The target is a YdhG-like domain-containing protein from Pseudomonadota, and the sequence here may be just one domain of it. The site is a patch of strands and the loops around them, approached by a three-helix minibinder of 88 residues.

Target sequence: MKSDEVDDFLGALWMSDEPRYQLVKRVRELIHSVDPKISEEVKYGGLLYSARSPFCGLFSYERHVALEFSRGAELPDRHQVLEGEGKLRRHIKIDKVGDLFKKNVREYVSLAFLAASQPLPRKGAAARAAAGVATPPVPAGPDAA

Starting binder sequence: MSLEEIIKAAEELQKKVKKQKGKEVRSDALSLLLEIADALEEEAEDPKLRKKVDKTMAKAEKKGMDKKSVEKALKTLKKIAKEAKKQQ

Backbone model:
């Protein structure tokens, strides 16, 4: 069950760096507060969040937490807090809980969630509908529990 | 991104990371690494190659995404991209 992998990830973080665990926990709570349909899985050693498609990842690095938006370049960045030089990927660095408010993190999570909740248009219409990156959707449901 | 473009992006990032002093890799370089991994999973049709990408990234993260682990991850991702290209 994917929740077992998430629990193992968080347990390991708690054991090795409890202050970092508390920060990650607060970011997780913020993300889930946007919509109960948001799914969560371990990917690339971090936490990947999906609606119809993946839209952000939460990574605990040595010196900071990064909230990575796979299509961040397509999000309106009215607060100018998105960083990154990739074609699509942008991130927000989070050093402390206060950054969640200071950097308007919930707004960016909400925008990314809404974009990732759009149905993919049928073939032919995708070019006009500005569909996101053509990443095959990973089923958000649990496998055998 | 095509597999050719992914290989070139990995090579460019290898050069960027190699030039960085110290053991820490900058956040911009880590974000580019994630973008390469995502692009490679999208382009690789073989589930075994996708699984190798996942494993490569998880291993680097477990080692703290320091310069040495990121350089090793990029070398492996480039190898996976070349293998995926042969399968096309």
């Amino acid at each position: 069950m994917k929740s077992d992998e998430v629990d193992d990830f968080l347990g390991a973080l708690w054991m090795s760096d409890e202050p970092r665990y508390q920060l990650v926990k607060r970011v997780r709570e913020l993300i889930h507060s946007v919509d109960p349909k948001i799914s969560e899985e371990v990917k690339y050693g971090g936490l990947l969040y999906s609606a119809r498609s993946p839209f952000c990842g939460l990574f605990s690095y040595e010196r900071h937490v990064a909230l990575e938006f796979s299509r961040g370049a397509e999000l309106p960045d009215r607060h100018q807090v998105l960083e990154g030089e990739g074609k699509l990927r942008r991130h927000i660095k989070i050093d402390k809980v206060g950054d969640l408010f200071k950097k308007n993190v919930r707004e960016y999570v909400s925008l990314a969630f809404l974009a990732a909740s759009q149905p993919l248009p049928r073939k032919g219409a995708a070019a006009r509908a500005a569909a996101g990156v053509a990443t095959p959707p990973v089923p958000a449901g649990p496998d055998a529990a | 991104m095509s597999l050719e473009e992914i290989i070139k992006a990995a090579e460019e990032l290898q050069k960027k990371v190699k030039k960085q002093k110290g053991k820490e890799v900058r956040s911009d370089a880590l974000s580019l690494l994630l973008e390469i991994a995502d692009a490679l999973e999208e382009e690789a049709e073989d589930p075994k190659l996708r699984k190798k990408v996942d494993k490569t990234m998880a291993k680097a993260e477990k080692k703290g995404m320091d310069k040495k682990s990121v350089e090793k991850a990029l070398k492996t991702l480039k190898k996976i991209a070349k293998e995926a290209k042969k399968q096309q």

On the target, the strands present K43, F59, Y61, E68 and H91, while the loops supply Y44, G45, R63 and the stretch from E83 to R89. The binder lays helix 2 across this surface, with helix 3 alongside. All structures and outcomes here come from computation rather than measurement.

Each round compares one mutation with the parent, meaning the best design so far. Unless a mutation is carried forward, the parent stays the same.

Problem: What happens when E41->Q swaps an acid for an amide in binder helix 2?

Solution: The variant underperforms the parent in silico. Binder E41 forms a salt bridge with target K43 and a hydrogen bond with target Y44, and also rests against that tyrosine. Glutamine keeps only the packing, while binder D28 gains a contact with target E85. Since the two side chains are almost the same size, the lost polar interactions are the likely cost.

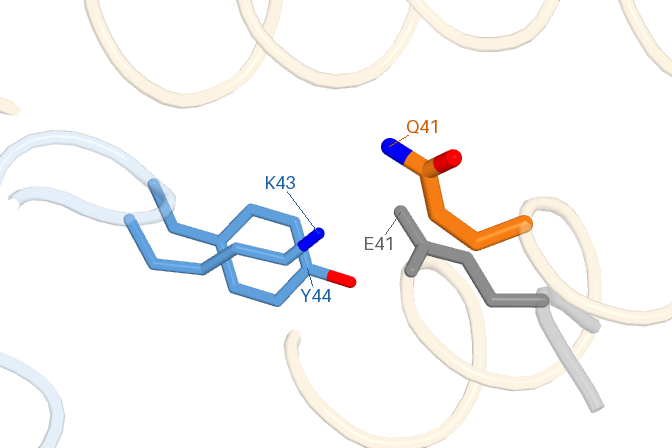
E41->Q is shown beside target K43 and Y44, with the old side chain gray, the new one orange and target residues blue. Here and below, any dashes link polar atoms that lie close in one sampled model; the description keeps to bonds found in a majority of the models.

Problem: How does the design respond to S31->V, also in helix 2?

Solution: In silico, it underperforms by a wide margin. Binder S31 hydrogen-bonds to target E68, whereas the valine variant cannot be placed on the target reliably, so its contacts are unknown. Plausibly, a branched hydrocarbon both crowds the spot and deprives the carboxylate of a partner.

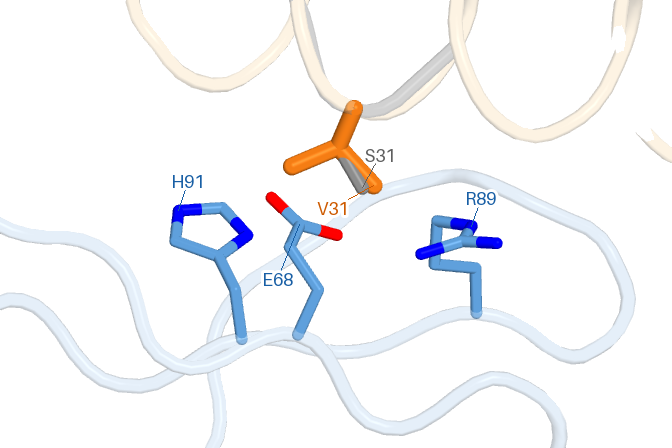
S31->V is overlaid on the parent's pose, with target E68, R89 and H91.

Problem: What comes of D28->L, which puts a hydrophobic side chain early in helix 2?

Solution: This variant underperforms in silico. Binder D28 sits close to the like charge of target E85, and leucine removes that pairing but finds no stable contact of its own. The pose shifts: binder M1 and E5 reach target K87, and binder R26 hydrogen-bonds to the backbone of target Y44. Meanwhile, binder S31 and L34 lose target E68, and binder A37 leaves target Y44. These central losses seem to outweigh the gains.

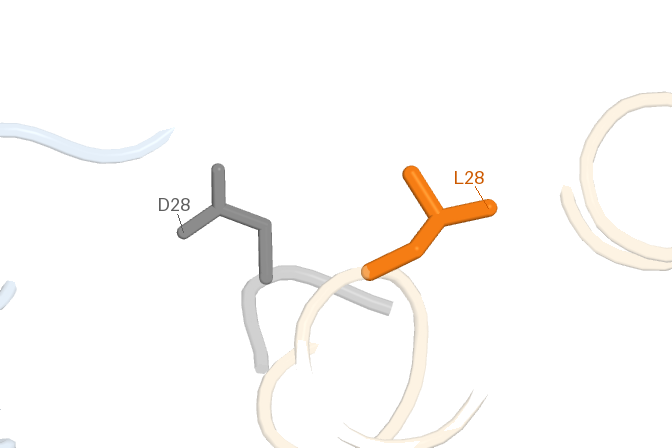
D28->L is shown with the old binder overlaid on the new pose and no target residue near enough to draw.

Problem: In helix 3, how does D54->V fare?

Solution: It outperforms the parent in silico and is carried forward. Binder D54 makes a salt bridge with target K43, while valine instead nestles against target Y44, and binder E41 stops packing on that tyrosine. A nonpolar neighbor for the ring may be worth more than this salt bridge, especially as K43 already pairs with binder E41.

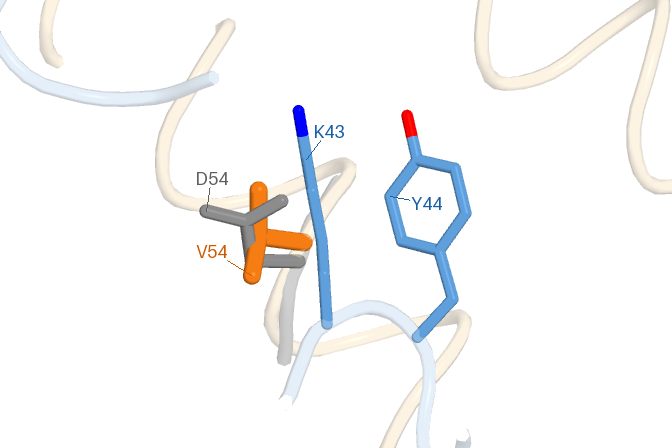
D54->V is shown with target K43 and Y44.

Problem: What does an aromatic ring in the middle of helix 2 do, as in L34->F?

Solution: The mutant heavily underperforms in silico. Binder L34 fits among target Y44, F59, E68 and R89, but with phenylalanine the prediction gives no trustworthy arrangement of the complex. A space bounded by these side chains probably suits leucine's shape and cannot take a larger, rigid ring.

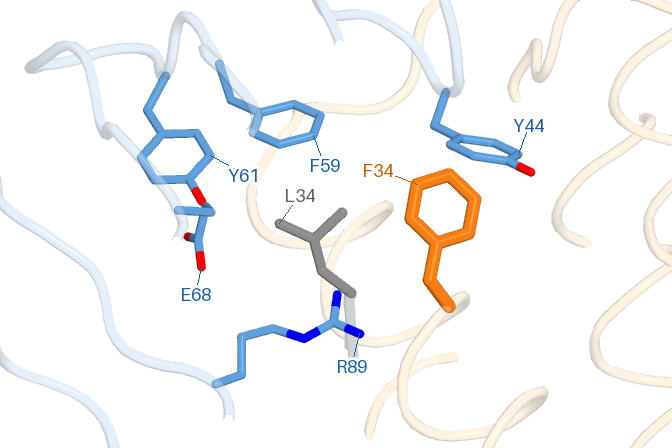
L34->F is shown among target Y44, F59, Y61, E68 and R89.

Problem: How does V53->Y in helix 3 compare with the parent?

Solution: It underperforms severely in silico. Both valine and tyrosine lie against target Y44, so the contact changes are elsewhere. Binder E35 loses its hydrogen bonds to the backbone of target L88 and R89, and binder D38 loses its bond to target Y44. The added bulk appears to disturb the seating of neighboring helix 2.

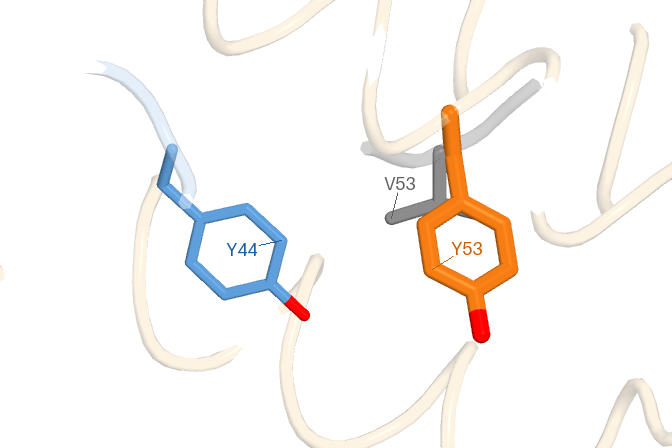
V53->Y is shown next to target Y44.

Problem: What follows from R26->S, in the binder loop leading into helix 2?

Solution: The serine variant outperforms in silico and becomes the parent, now carrying S26 and V54. Neither arginine nor serine holds a lasting contact with the target, so the contacts do not explain the gain. Serine often caps the start of a helix, which is one untested possibility.

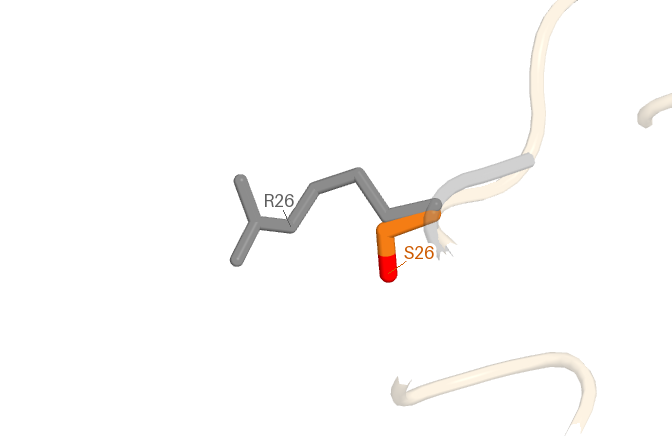
R26->S is shown with no target residue close enough to draw.

Problem: With S26 in place, what is the effect of restoring aspartate through V54->D?

Solution: The reversal underperforms in silico, and V54 stays. Aspartate regains the salt bridge with target K43 but gives up valine's packing on target Y44. Binder E41 again leans on that tyrosine, yet loses its hydrogen bond to it. Comparisons in both directions thus suggest that position 54 prefers a nonpolar side chain.

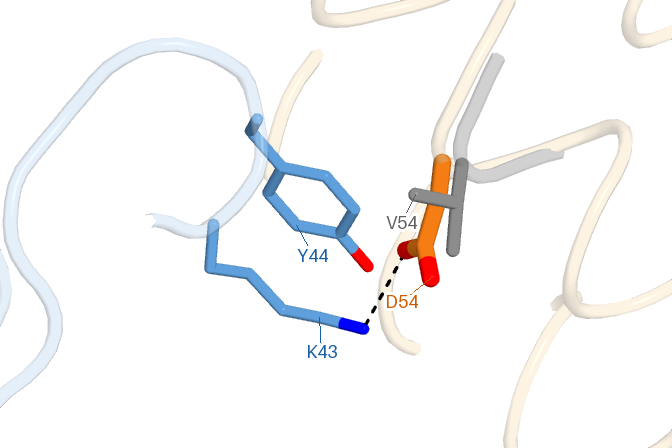
V54->D is shown with target K43 and Y44.

Problem: D28->E lengthens an acidic side chain in helix 2 by one carbon, so how does it rank?

Solution: It roughly matches the parent in silico. Binder D28 touches target E85 and lies near the negative charges of both E83 and E85. Glutamate packs against target G84 and E85 and hydrogen-bonds to the E85 backbone, but remains near that residue's charge. The added contacts bring no clear benefit.

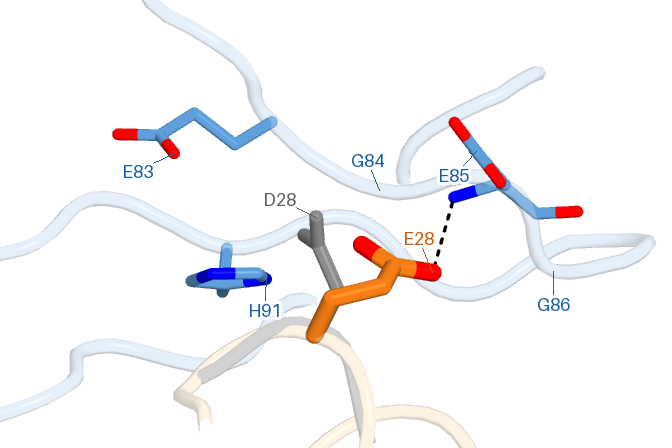
D28->E is shown with target E83, G84, E85, G86 and H91.

Problem: What happens when E41->Y places a tyrosine late in helix 2?

Solution: The design falls far short, underperforming sharply in silico. Glutamate's salt bridge to target K43 and hydrogen bond to target Y44 give way to simple packing on K43. Binder D38 gains packing on Y44, but the backbone of binder A37 loses its hydrogen bond to that residue, and binder S27 parts from target H64. Together with the glutamine result, this suggests that position 41 needs its carboxylate.

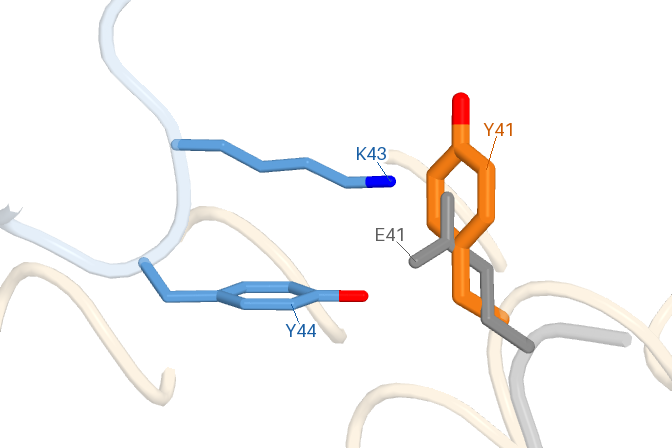
E41->Y is shown beside target K43 and Y44.

Problem: How does the same substitution behave two residues along, as E43->Y?

Solution: In silico, it underperforms the parent. Binder position 43 has no consistent target contact as either glutamate or tyrosine, so the interface offers no explanation. One possibility is that glutamate, being soluble and favorable in helices, serves the binder's own structure better.

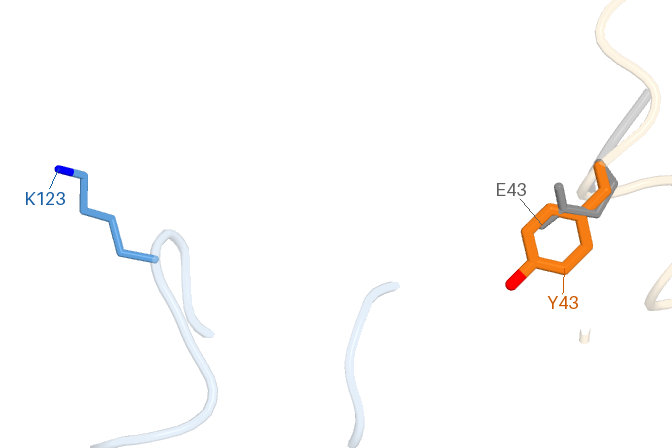
E43->Y is shown with target K123.

Problem: Over in helix 1, what does E5->Q do?

Solution: The variant is about level with the parent in silico. Binder E5 only grazes target K87, and glutamine has no regular partner on the target. So faint a contact probably contributes little, even between opposite charges.

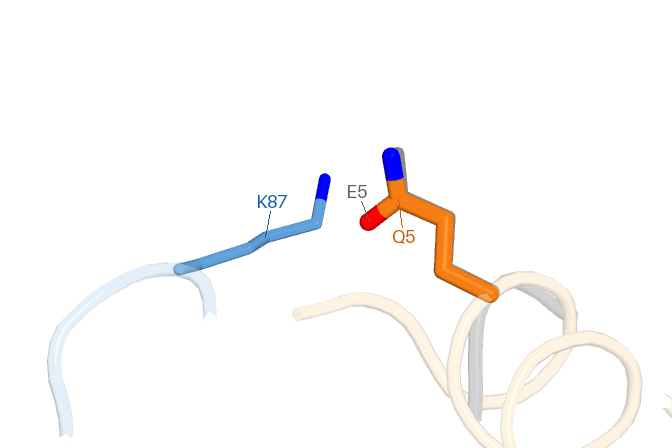
E5->Q is shown with target K87.

Problem: What results from E61->H, toward the end of helix 3?

Solution: Histidine outperforms glutamate in silico and joins S26 and V54 in the parent. Binder E61 simply rests on target G45. H61 keeps that contact, packs against target Y61 and hydrogen-bonds to the backbone of target G45 and S60. Its ring offers both a flat face and hydrogen-bonding nitrogens, which likely suits a patch where backbone groups lie beside an aromatic side chain.

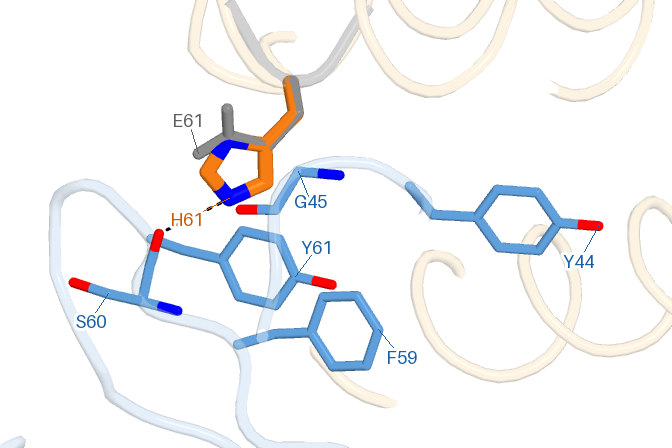
E61->H is shown with target Y44, G45, F59, S60 and Y61.

Problem: How does a longer, flexible side chain fare in helix 3, with V54->M?

Solution: The two designs perform about equally in silico. Methionine lies against target Y44 as valine does, consistent with a preference for nonpolar packing here. New contacts also appear at the target's far end, where binder D38 meets A144 and the backbone of A145, and binder E42 meets P142. They yield no evident advantage.

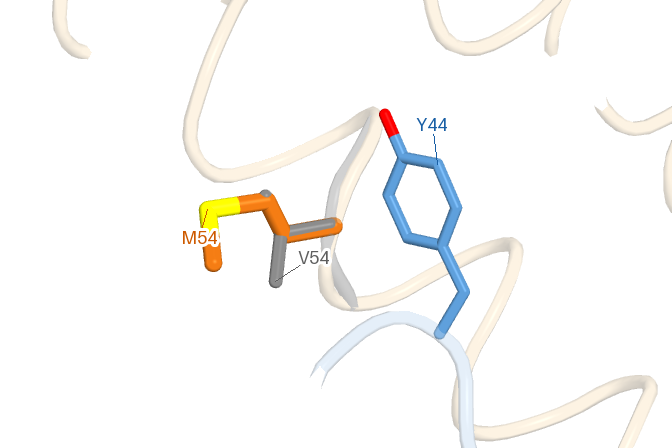
V54->M is shown next to target Y44.

Problem: What does one extra carbon do at the neighboring position, in V53->I?

Solution: Performance in silico is essentially unchanged. In this parent, binder V53 only brushes target Y44, and isoleucine does the same. The position seems to accept a small aliphatic extension, in contrast to the much bulkier tyrosine tried earlier.

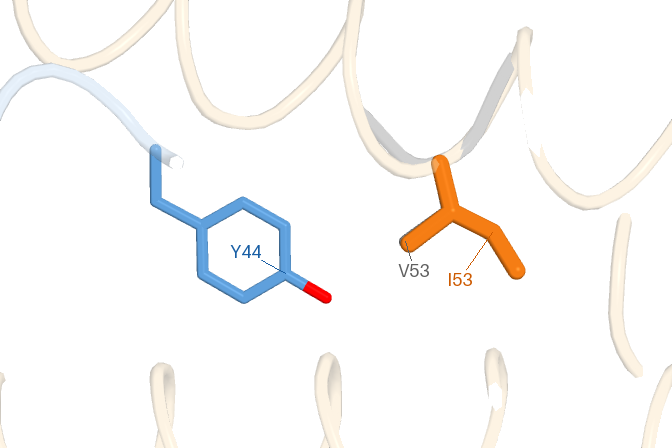
V53->I is shown next to target Y44.

Problem: Where does E5->N, a short amide in helix 1, leave the design?

Solution: It stays on a par with the parent in silico. Asparagine drops the glancing contact between binder E5 and target K87 and forms no persistent replacement. Both amides tried here suggest that this charge is dispensable.

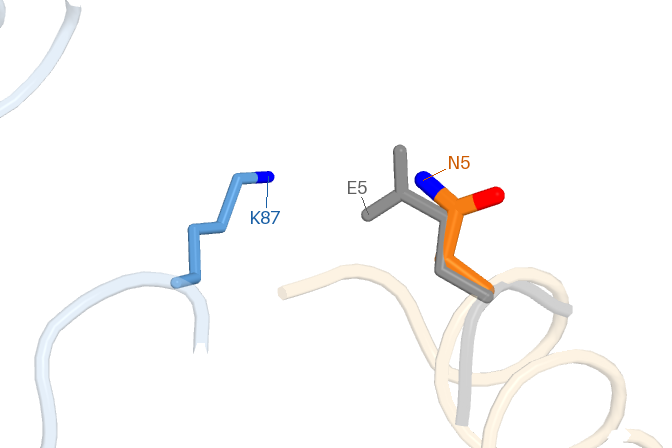
E5->N is shown with target K87.

Problem: How does helix 2 take the mutation D28->Y?

Solution: The result in silico is a near tie. Tyrosine removes the like-charge pairing with target E83 and E85, hydrogen-bonds to E83, and lies against target E83, G84, E85 and H91. However, binder L32 loses its contact with E85, which may offset the gains. More contacts need not mean stronger predicted binding.

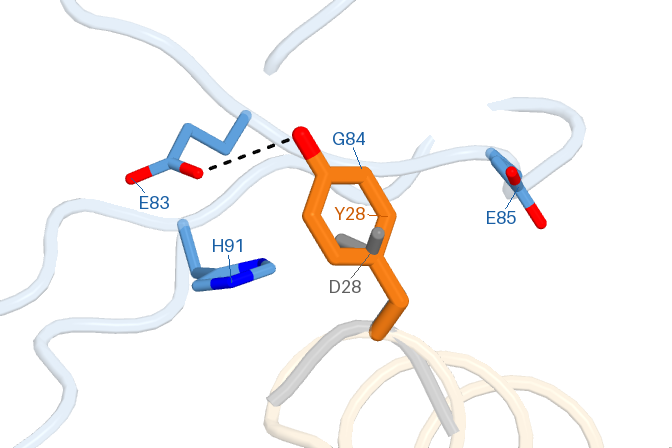
D28->Y is shown with target E83, G84, E85 and H91.

Problem: What happens when E24->A shortens a side chain in the loop between helices 1 and 2?

Solution: The alanine variant keeps pace with the parent in silico. Binder E24 packs against target R63 and forms a salt bridge with it, while alanine scarcely reaches it. This loop-to-loop pair apparently adds little, perhaps because water competes for both charges.

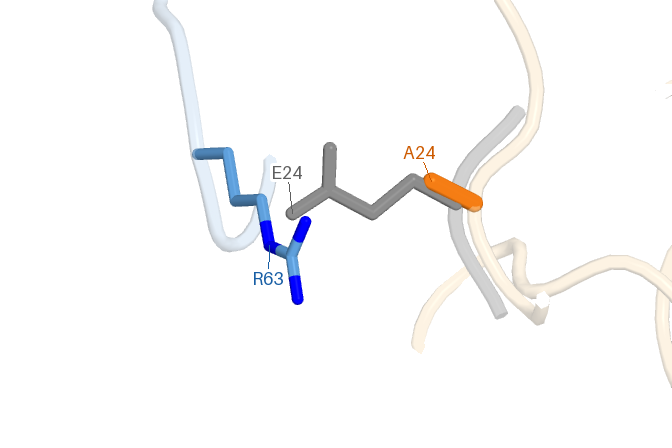
E24->A is shown with target R63.

Problem: How does A58->Q, a longer and polar side chain in helix 3, compare?

Solution: It makes no clear difference in silico. Binder A58 makes marginal contact with target Y44 and G45, and glutamine only skims Y44. Neither side chain appears to engage the target enough to matter.

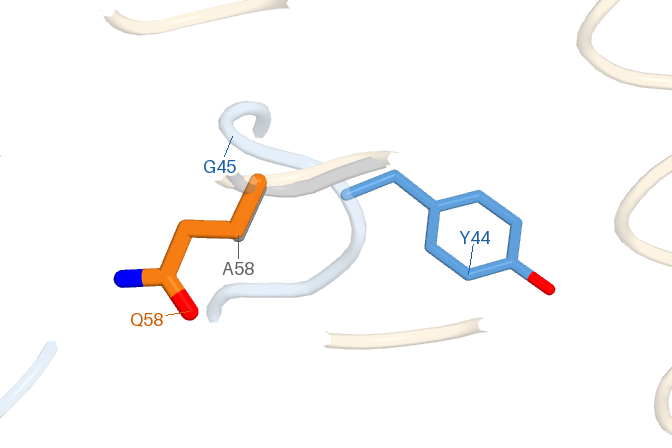
A58->Q is shown with target Y44 and G45.

The best design in this ranked series carries R26->S, D54->V and E61->H. It far outperforms the starting binder in silico, and its interface is predicted with confidence.

Final binder sequence: MSLEEIIKAAEELQKKVKKQKGKEVSSDALSLLLEIADALEEEAEDPKLRKKVVKTMAKAHKKGMDKKSVEKALKTLKKIAKEAKKQQ

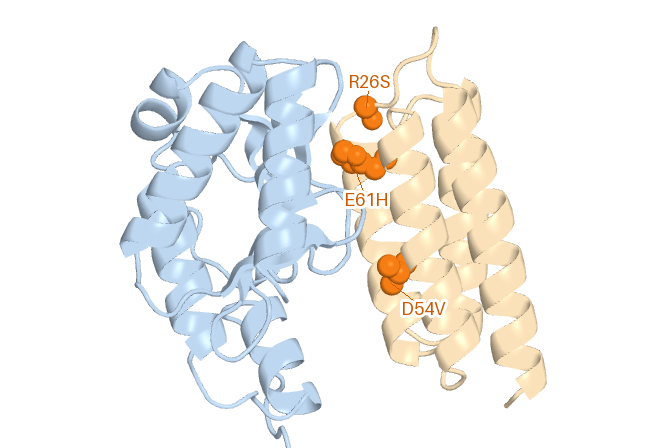
The whole final complex is shown with the target pale blue, the binder pale orange and the side chains that differ from the start as orange spheres.

The predictions favor a binder anchored by helix 2. That means a small hydrogen-bonding serine at 31 for target E68, leucine at 34 among target Y44, F59, E68 and R89, and glutamate at 41 for target K43 and Y44. Binder E35 bonds to the backbone of target K87 through R89, and binder D38 to target Y44 and R89, though neither is tested by mutation. On helix 3, the favored choices are valine or methionine at 54 against target Y44, and histidine at 61 for target G45, S60 and Y61. Away from the contacts, serine is preferred to arginine at binder position 26, and glutamate to tyrosine at 43.

Binder positions 5, 24 and 58 tolerate the mutations tried, and 28 accepts aspartate, glutamate or tyrosine, all with polar tips. The predictions argue against leucine at 28, valine at 31, aspartate at 54, loss of the acid at 41, and bulky aromatic rings at 34, 41 or 53.